Biochemist: The target is a HicB family antitoxin from a type II toxin-antitoxin system, from Thermoactinomycetaceae; the sequence may be one domain of it. The binder is a 93-residue minibinder.

Target: MMKNHYVYPVVFEQAKNNVSFYFPDFPGFVGTHETVAKGISAARDLLEEAILQYEAASKPLPSPSDPKSIKLYDPTDRIVFIDVWMPPDEKNNNE

Starting binder: MTIEEELGLVLHRLVKENGILVAFLDPKDGGKRYVMTLIFPAEATNVDEVAEDLKESVRRVMRDFGKTADFDLKIRRDEARRTIILTVDVSVN

A model of the two together, with the target as the first chain:
Amino acid sequence: MMKNHYVYPVVFEQAKNNVSFYFPDFPGFVGTHETVAKGISAARDLLEEAILQYEAASKPLPSPSDPKSIKLYDPTDRIVFIDVWMPPDEKNNNE
Amino acid sequence: MTIEEELGLVLHRLVKENGILVAFLDPKDGGKRYVMTLIFPAEATNVDEVAEDLKESVRRVMRDFGKTADFDLKIRRDEARRTIILTVDVSVN
């Protein structure tokens, strides 16, 4: 059961000296980092911000895009799945 | 495409071109207002230049939808995180 656990795709784009990333399901949430590997935690933090913003506005969260339906601008772009655990459900003896 | 999606593309371009760490968009008031946040490293020297590019880009998006925009901009430093935060409050008319 994934009541407090969300998984969304993030797209990483290779640039000359870094990578950028965005969320197909959350327009306008964008970041950069040195590499994809280092960018995963930054992408997770940004995804948490997006989810918190939607919840604060009482907006329904979008359904995560199917990776087969994501239209990549560049064939070298990479789709990574990012998971987020949302507080406050912390009944840990059931995990 | 919607105004939100077009503004998202503006942020995407600016982030890729200008050494910006993070940007995000917050639609407000049913699309009559947008709050855009751009976070720069503390040593950035291009914050004013990016702010002008952003305003011009937003005006272009709004013009394509037959609308105009008013802006309220704030710049602050976050010493603990060593960042500069540009906040652009866009009122759609």
């Amino acid at each position: 059961m994934m009541k407090n656990h969300y998984v969304y795709p993030v797209v990483f784009e290779q640039a000359k000296n870094n990578v950028s990333f965005y969320f197909p399901d959350f327009p306008g949430f964008v970041g950069t980092h040195e590499t994809v590997a280092k960018g995963i935690s930054a992408a997770r933090d940004l995804l948490e911000e997006a989810i918190l913003q939607y919840e604060a506005a009482s907006k329904p969260l979008p359904s995560p895009s199917d990776p087969k339906s994501i239209k990549l601008y560049d064939p070298t772009d990479r789709i990574v799945f990012i998971d987020v655990w949302m507080p406050p459900d912390e009944k840990n003896n059931n995990e | 495409m919607t105004i939100e999606e077009e503004l998202g593309l503006v942020l995407h371009r600016l982030v890729k071109e200008n050494g910006i760490l993070v940007a995000f968009l917050d639609p407000k008031d049913g699309g009559k207002r947008y709050v855009m946040t751009l976070i720069f490293p503390a040593e950035a020297t291009n914050v004013d230049e990016v702010a002008e590019d952003l305003k011009e880009s937003v005006r272009r998006v709004m013009r394509d939808f037959g609308k105009t925009a008013d802006f309220d901009l704030k710049i602050r430093r976050d010493e603990a995180r060593r960042t500069i935060i540009l906040t652009v409050d866009v009122s759609v008319n």

How does the starting design sit?

Structural biologist: Its first helix and first strand do the work. On the helix, His12 hydrogen-bonds to the target's Glu13 and packs against the target's Tyr22 and Val30, while Lys16 forms a salt bridge with that same Glu13. Val15 rests on the target's Val30 and Gly31. The binder's strand then runs along the target's strand and loop: Leu21, Ala23 and Leu25 pair backbone to backbone with the target's Thr32, Val30 and Gly28. Between them, Val22 reaches the target's Leu46 and Phe24 its Phe29, and Asp26 lies against its Gln53. All of this is modelled, and so is what follows: each verdict on binding is a calculation, taken from how a structure prediction model scored the interface, not a laboratory measurement.

Biochemist: Start on the strand, with alanine in place of Leu21 and tyrosine in place of Phe24. What happens?

Structural biologist: The variant ranks worse, so the starting design remains the parent. Ala21 keeps its backbone pairing with the target's Thr32, and Tyr24 even adds contacts with the target's Leu46 and Glu49 beside Phe29. However, the binder's Val22 loses Leu46. One possible reason is that the bulkier tyrosine crowds out its neighbor, but the two mutations came together and can't be separated.

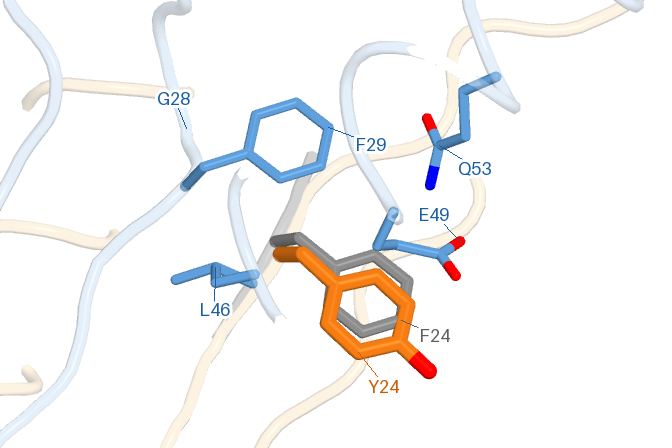
Tyrosine in place of Phe24, with the old side chain in gray, the new one in orange and the target's Gly28, Phe29, Leu46, Glu49 and Gln53 in blue. These views use one predicted model apiece and draw its polar contacts as dashes; the text counts only contacts that most of the models share.

Biochemist: Now a smaller residue at that strand position, serine in place of Phe24, along with alanine in place of Val15 on the helix.

Structural biologist: This one is predicted to bind more tightly, and it becomes the parent with both mutations. Ala15 still touches the target's Val30, and its backbone now hydrogen-bonds to Thr32. Ser24 still packs on Phe29 and pairs through its backbone with Gly28, a pairing that Leu25 gives up. Leu21 also gains contact with the target's His33. Perhaps the smaller side chains let the chains settle closer, though the pair can't be split.

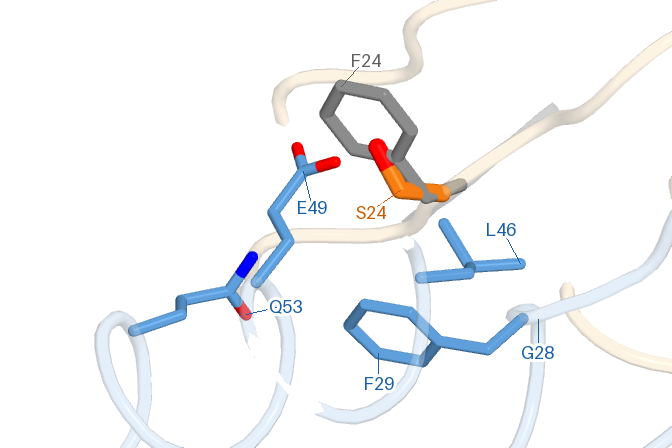
Serine in place of Phe24, near the target's Gly28, Phe29, Leu46, Glu49 and Gln53.

Biochemist: Next, more hydrophobic surface: phenylalanine in place of Ile20, in the loop before the strand, and leucine in place of Asp26, near the strand's end.

Structural biologist: The score is essentially unchanged, so the parent stays. Phe20 adds packing on the target's Val30 and keeps its backbone bond to Thr32, and Leu26 still lies on Gln53. The extra contact brings no predicted gain, and the contacts don't say why.

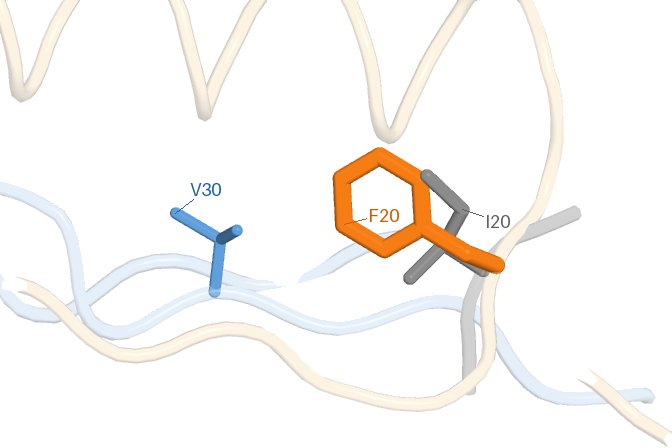
Phenylalanine in place of Ile20, near the target's Val30.

Biochemist: What about isoleucine in place of Leu9 and valine in place of His12, both on the helix, with aspartate in place of Leu25 on the strand?

Structural biologist: That variant is predicted to be severely damaging, and the parent holds. The model no longer places the binder with any confidence, so there are no new contacts to read. In the parent, His12 bonds to the target's Glu13 and packs on Tyr22, Val30 and Tyr73; Leu25 packs on Gly28; Leu9 only grazes Tyr73. Valine can't make a side-chain hydrogen bond, which may be part of the problem, but any of the three could contribute.

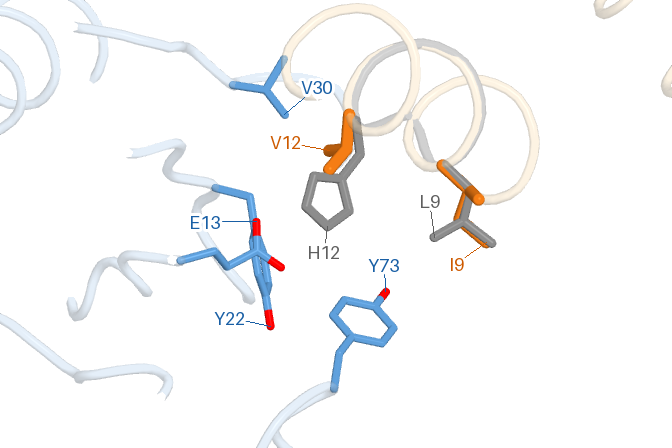
Valine in place of His12 and isoleucine in place of Leu9, laid onto the parent's pose, with the target's Glu13, Tyr22, Val30 and Tyr73.

Biochemist: Then isoleucine in place of Gly19, in the loop, and proline in place of Ala23, mid-strand.

Structural biologist: Far inferior by the score; the parent is kept. Ala23 pairs backbone to backbone with the target's Val30, and proline lacks the backbone hydrogen that strand pairing commonly uses, a likely reason for the loss of a dependable pose. Gly19 has only a marginal contact with Thr32, though its mutation can't be cleared.

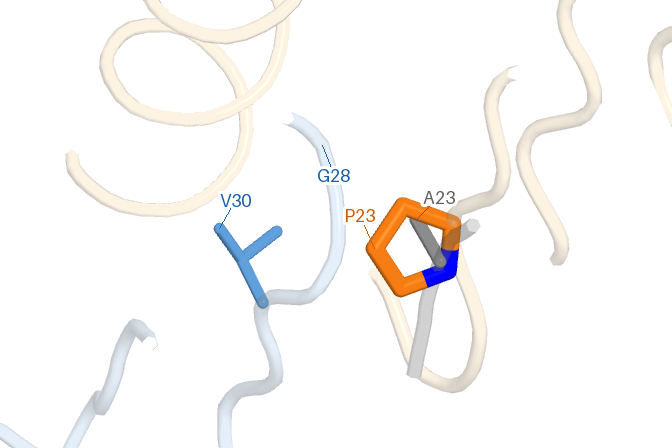
Proline in place of Ala23, near the target's Gly28 and Val30.

Biochemist: Suppose Ala23 becomes aspartate instead, with aspartate in place of Leu25 and asparagine in place of Gly8 on the helix?

Structural biologist: It ranks far worse, and the parent is unchanged. Again the model settles on no reliable arrangement. Two negative charges now sit on a strand that had offered alanine and leucine to the target's Val30 and Gly28, and charge is costly to bury against such neighbors. That is an inference, and Gly8, which lightly touches the target's Pro27 and Gly28, changed as well.

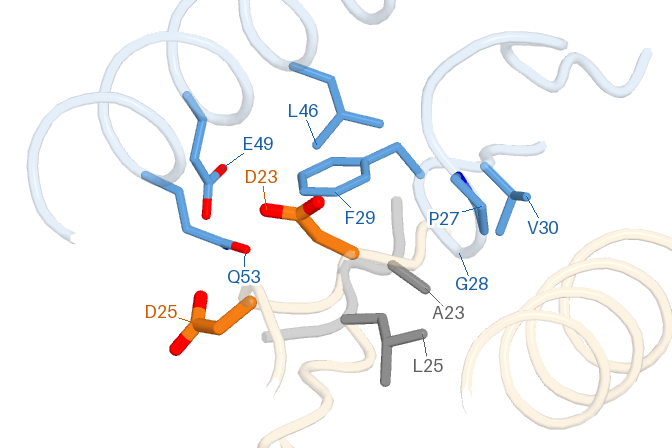
Aspartate in place of Ala23 and of Leu25, laid onto the parent's pose, with the target's Pro27, Gly28, Phe29, Val30, Leu46, Glu49 and Gln53.

Biochemist: Arginine in place of His12 would put a positive charge near the target's Glu13. Combine it with proline in place of Ser24 and leucine in place of Asp26.

Structural biologist: By the score, this is a much poorer predicted binder, and the parent stands. The predicted complex loses its definition. Ser24 pairs through its backbone with the target's Gly28, and proline is a poor fit for such pairing. Leu26 was tolerated earlier beside Phe20, so it is a less obvious suspect, while Arg12 remains untested on its own.

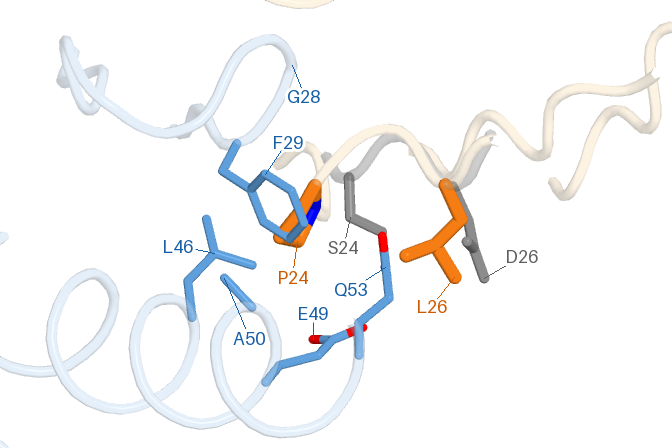
Proline in place of Ser24 and leucine in place of Asp26, laid onto the parent's pose, with the target's Gly28, Phe29, Leu46, Glu49, Ala50 and Gln53.

Biochemist: Go large and aromatic: tryptophan in place of both His12 and Ile20.

Structural biologist: The pair is predicted to weaken binding drastically, leaving the parent in place. His12 already fills a spot among the target's Glu13, Tyr22, Val30 and Tyr73, and tryptophan is much bulkier, so it may simply not fit. Phe20 was tolerated, but that doesn't clear the larger Trp20.

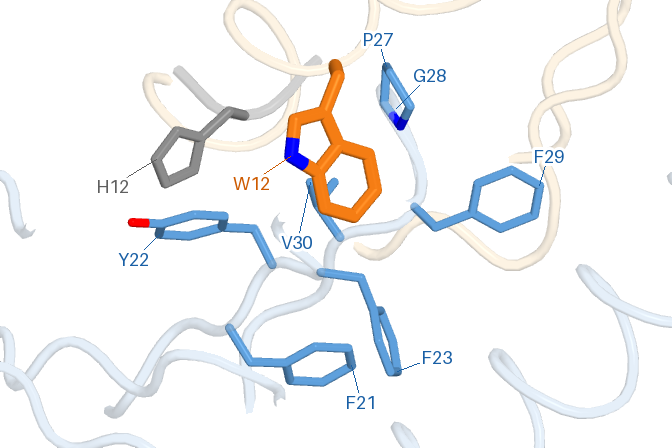
Tryptophan in place of His12, laid onto the parent's pose, with the target's Phe21, Tyr22, Phe23, Pro27, Gly28, Phe29 and Val30.

Biochemist: Now glutamate in place of Leu11 on the helix, glutamine in place of Leu21 and tyrosine in place of Leu25.

Structural biologist: A large loss by the score, so the parent doesn't change. All three leucines pack on the target in the parent: Leu11 and Leu25 on Gly28, Leu21 on His33. Swapping greasy side chains for a charged one and two more polar ones probably costs that packing, but with no trustworthy pose the blame can't be divided.

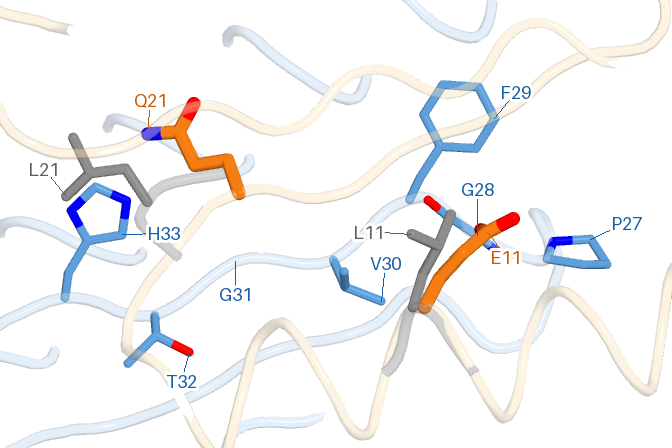
Glutamine in place of Leu21 and glutamate in place of Leu11, laid onto the parent's pose, with the target's Pro27, Gly28, Phe29, Val30, Gly31, Thr32 and His33.

Biochemist: Try histidine in place of Leu11, serine in place of Ile20 and tyrosine in place of Val22.

Structural biologist: Also far worse, and the parent remains. Leu11 again gives up a hydrophobic side chain facing the target's Gly28, and Tyr22 is a much larger group where valine met Leu46. Either could matter, as could Ser20; the model offers no firm interface to decide between them.

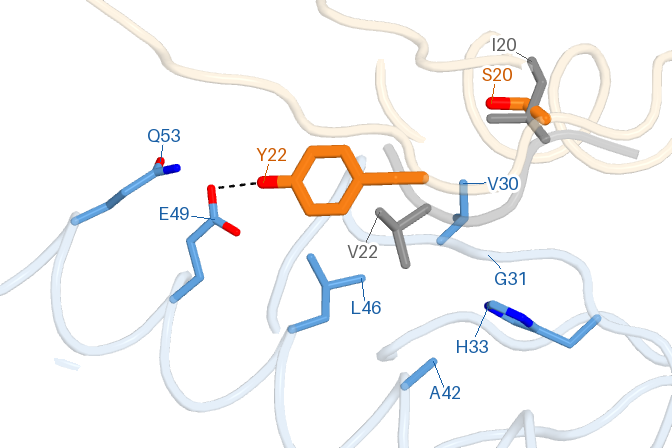
Tyrosine in place of Val22 and serine in place of Ile20, near the target's Val30, Gly31, His33, Ala42, Leu46, Glu49 and Gln53.

Biochemist: Next, three strand mutations: threonine in place of Val22, threonine in place of Ala23 and asparagine in place of Asp26.

Structural biologist: This variant is superior by the score, and all three mutations carry forward into a new parent. Thr23 keeps its backbone pairing with the target's Val30, and its side chain adds hydrogen bonds to the backbone of Gly28 and Val30. Those added bonds are the likeliest benefit. Thr22 gives up the target's Leu46 for faint contacts with Val30, Gly31 and His33. Asn26 still packs on Gln53, which also gains a bond from the backbone of Leu25.

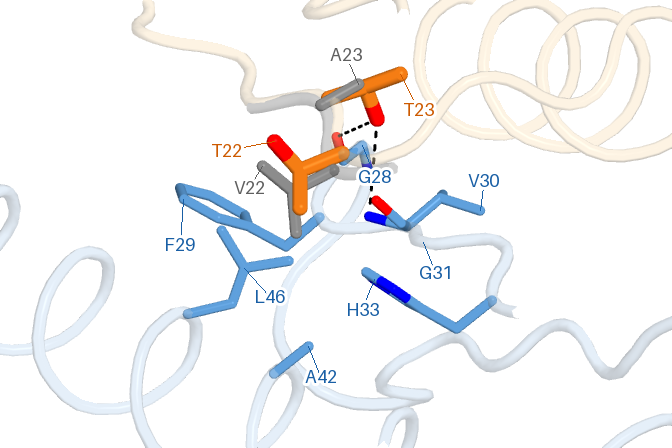
Threonine in place of Ala23 and of Val22, near the target's Gly28, Phe29, Val30, Gly31, His33, Ala42 and Leu46.

Biochemist: On that parent, isoleucine in place of Glu4 near the start of the helix, histidine in place of Lys16, and histidine in place of Leu21.

Structural biologist: Predicted to be heavily damaging; the parent stays. Here the binder shifts its pose. Glu4's salt bridge with the target's Lys59 and Lys16's with Glu13 both disappear, a plausible cause since isoleucine has no charge and histidine is often neutral. His21 keeps its backbone bonds to Thr32 and His33 but loses the packing on His33.

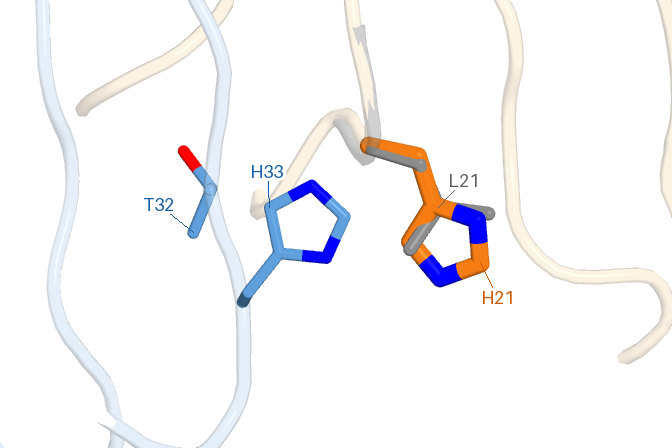
Histidine in place of Leu21, near the target's Thr32 and His33.

Biochemist: Then arginine in place of Ala15, serine in place of Ile20 and valine in place of Pro27, at the strand's end.

Structural biologist: It falls far behind the parent, which is retained. Ala15 sits against the target's Val30, where a long, charged arginine would probably be unwelcome. Pro27 barely meets Gln53 and Lys59, and Ser20's share is unknown, since no convincing pose emerges.

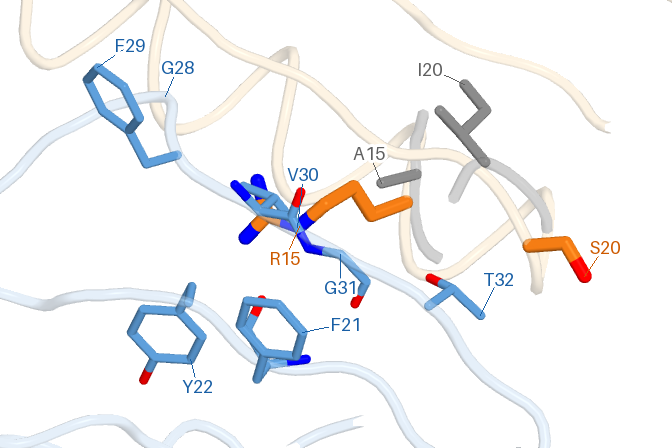
Arginine in place of Ala15 and serine in place of Ile20, laid onto the parent's pose, with the target's Phe21, Tyr22, Gly28, Phe29, Val30, Gly31 and Thr32.

Biochemist: Isoleucine in place of Glu4 again, now with tyrosine in place of Thr23?

Structural biologist: Much worse by the score, with the parent unchanged. Isoleucine can't keep the salt bridge to the target's Lys59, and tyrosine is far bulkier than the threonine that bonds to the backbone of Gly28 and Val30. Both are reasonable suspects, and the binder can't be docked credibly.

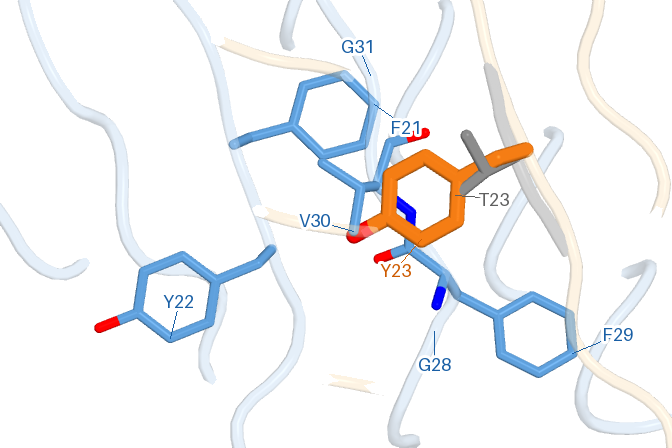
Tyrosine in place of Thr23, laid onto the parent's pose, with the target's Phe21, Tyr22, Gly28, Phe29, Val30 and Gly31.

Biochemist: Consider tryptophan in place of Leu11, asparagine in place of Ile20 and phenylalanine in place of Thr23.

Structural biologist: This too is a far poorer predicted binder, and the parent holds its place. Phenylalanine has no side-chain group to replace threonine's hydrogen bonds to the target's backbone, which may explain part of the loss. Trp11 and Asn20 changed too, and the interface is left unresolved.

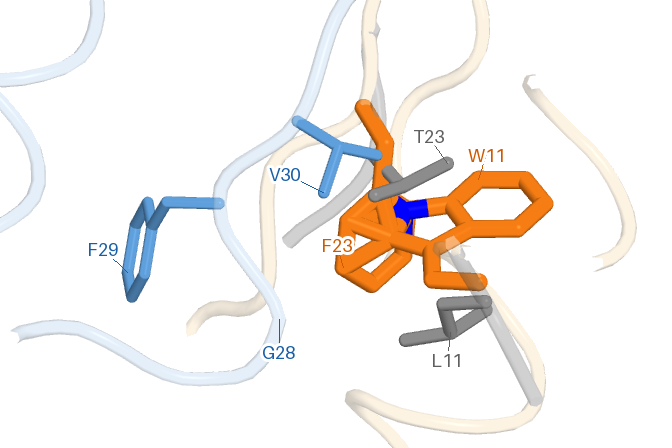
Phenylalanine in place of Thr23 and tryptophan in place of Leu11, near the target's Gly28, Phe29 and Val30.

Biochemist: And leucine in place of Glu5, tyrosine in place of Lys16 and glutamine in place of Leu25?

Structural biologist: It ranks worse, though not disastrously, and the parent is kept. Leu5 gains packing on the target's Pro27, and Gln25 bonds to that residue's backbone. Against that, Tyr16 folds onto the binder's own Ala15 and Ser20 region of contacts no longer reaching Glu13, and Gln25 gives up Gly28 and Gln53. Losing the salt bridge to Glu13 is a likely cost.

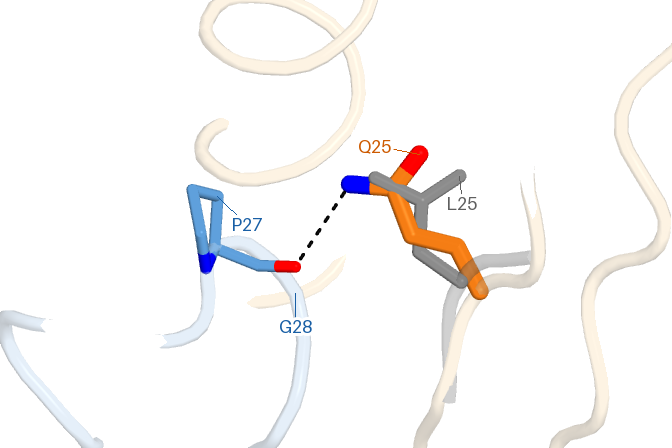
Glutamine in place of Leu25, near the target's Pro27 and Gly28.

Biochemist: So which design finishes on top?

Structural biologist: The parent carrying alanine at 15, threonine at 22 and 23, serine at 24 and asparagine at 26. It ranks better than the starting design, with a confidently predicted interface.

Final binder: MTIEEELGLVLHRLAKENGILTTSLNPKDGGKRYVMTLIFPAEATNVDEVAEDLKESVRRVMRDFGKTADFDLKIRRDEARRTIILTVDVSVN

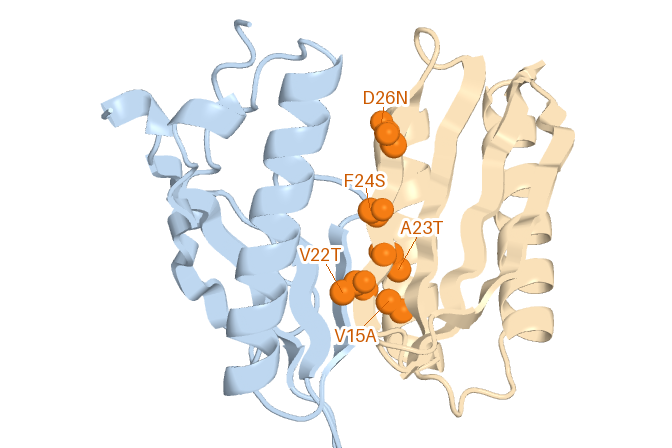
The whole final complex, with the target in pale blue, the binder in pale orange and the side chains that differ from the start as orange spheres.

Biochemist: What does this target want from a binder?

Structural biologist: The predictions favor a helix with charges at its edges and a slim strand beside it. On the helix, keep Glu4 for the target's Lys59 and Lys16 for its Glu13; every variant lacking either one ranks worse. Keep His12, since valine, arginine and tryptophan all appear in failed combinations, and keep Leu11 against Gly28, where glutamate, histidine and tryptophan fare no better. A small alanine suits position 15.

On the strand, Leu21 and Leu25 are best left hydrophobic: no replacement tried at either ranks well. Position 23 wants threonine, small enough to fit and able to bond to the target's backbone; avoid proline, aspartate and large aromatics there. Serine at 24 is favored over phenylalanine, while tyrosine and proline sit in losing variants. Threonine at 22 and asparagine at 26 belong to a winning set, but their own shares are unknown. Position 20 accepts phenylalanine without gain, whereas serine, asparagine and tryptophan appear only in failures. Nearly all these mutations were tested in company, so each lesson is a lead to test singly, not a settled rule.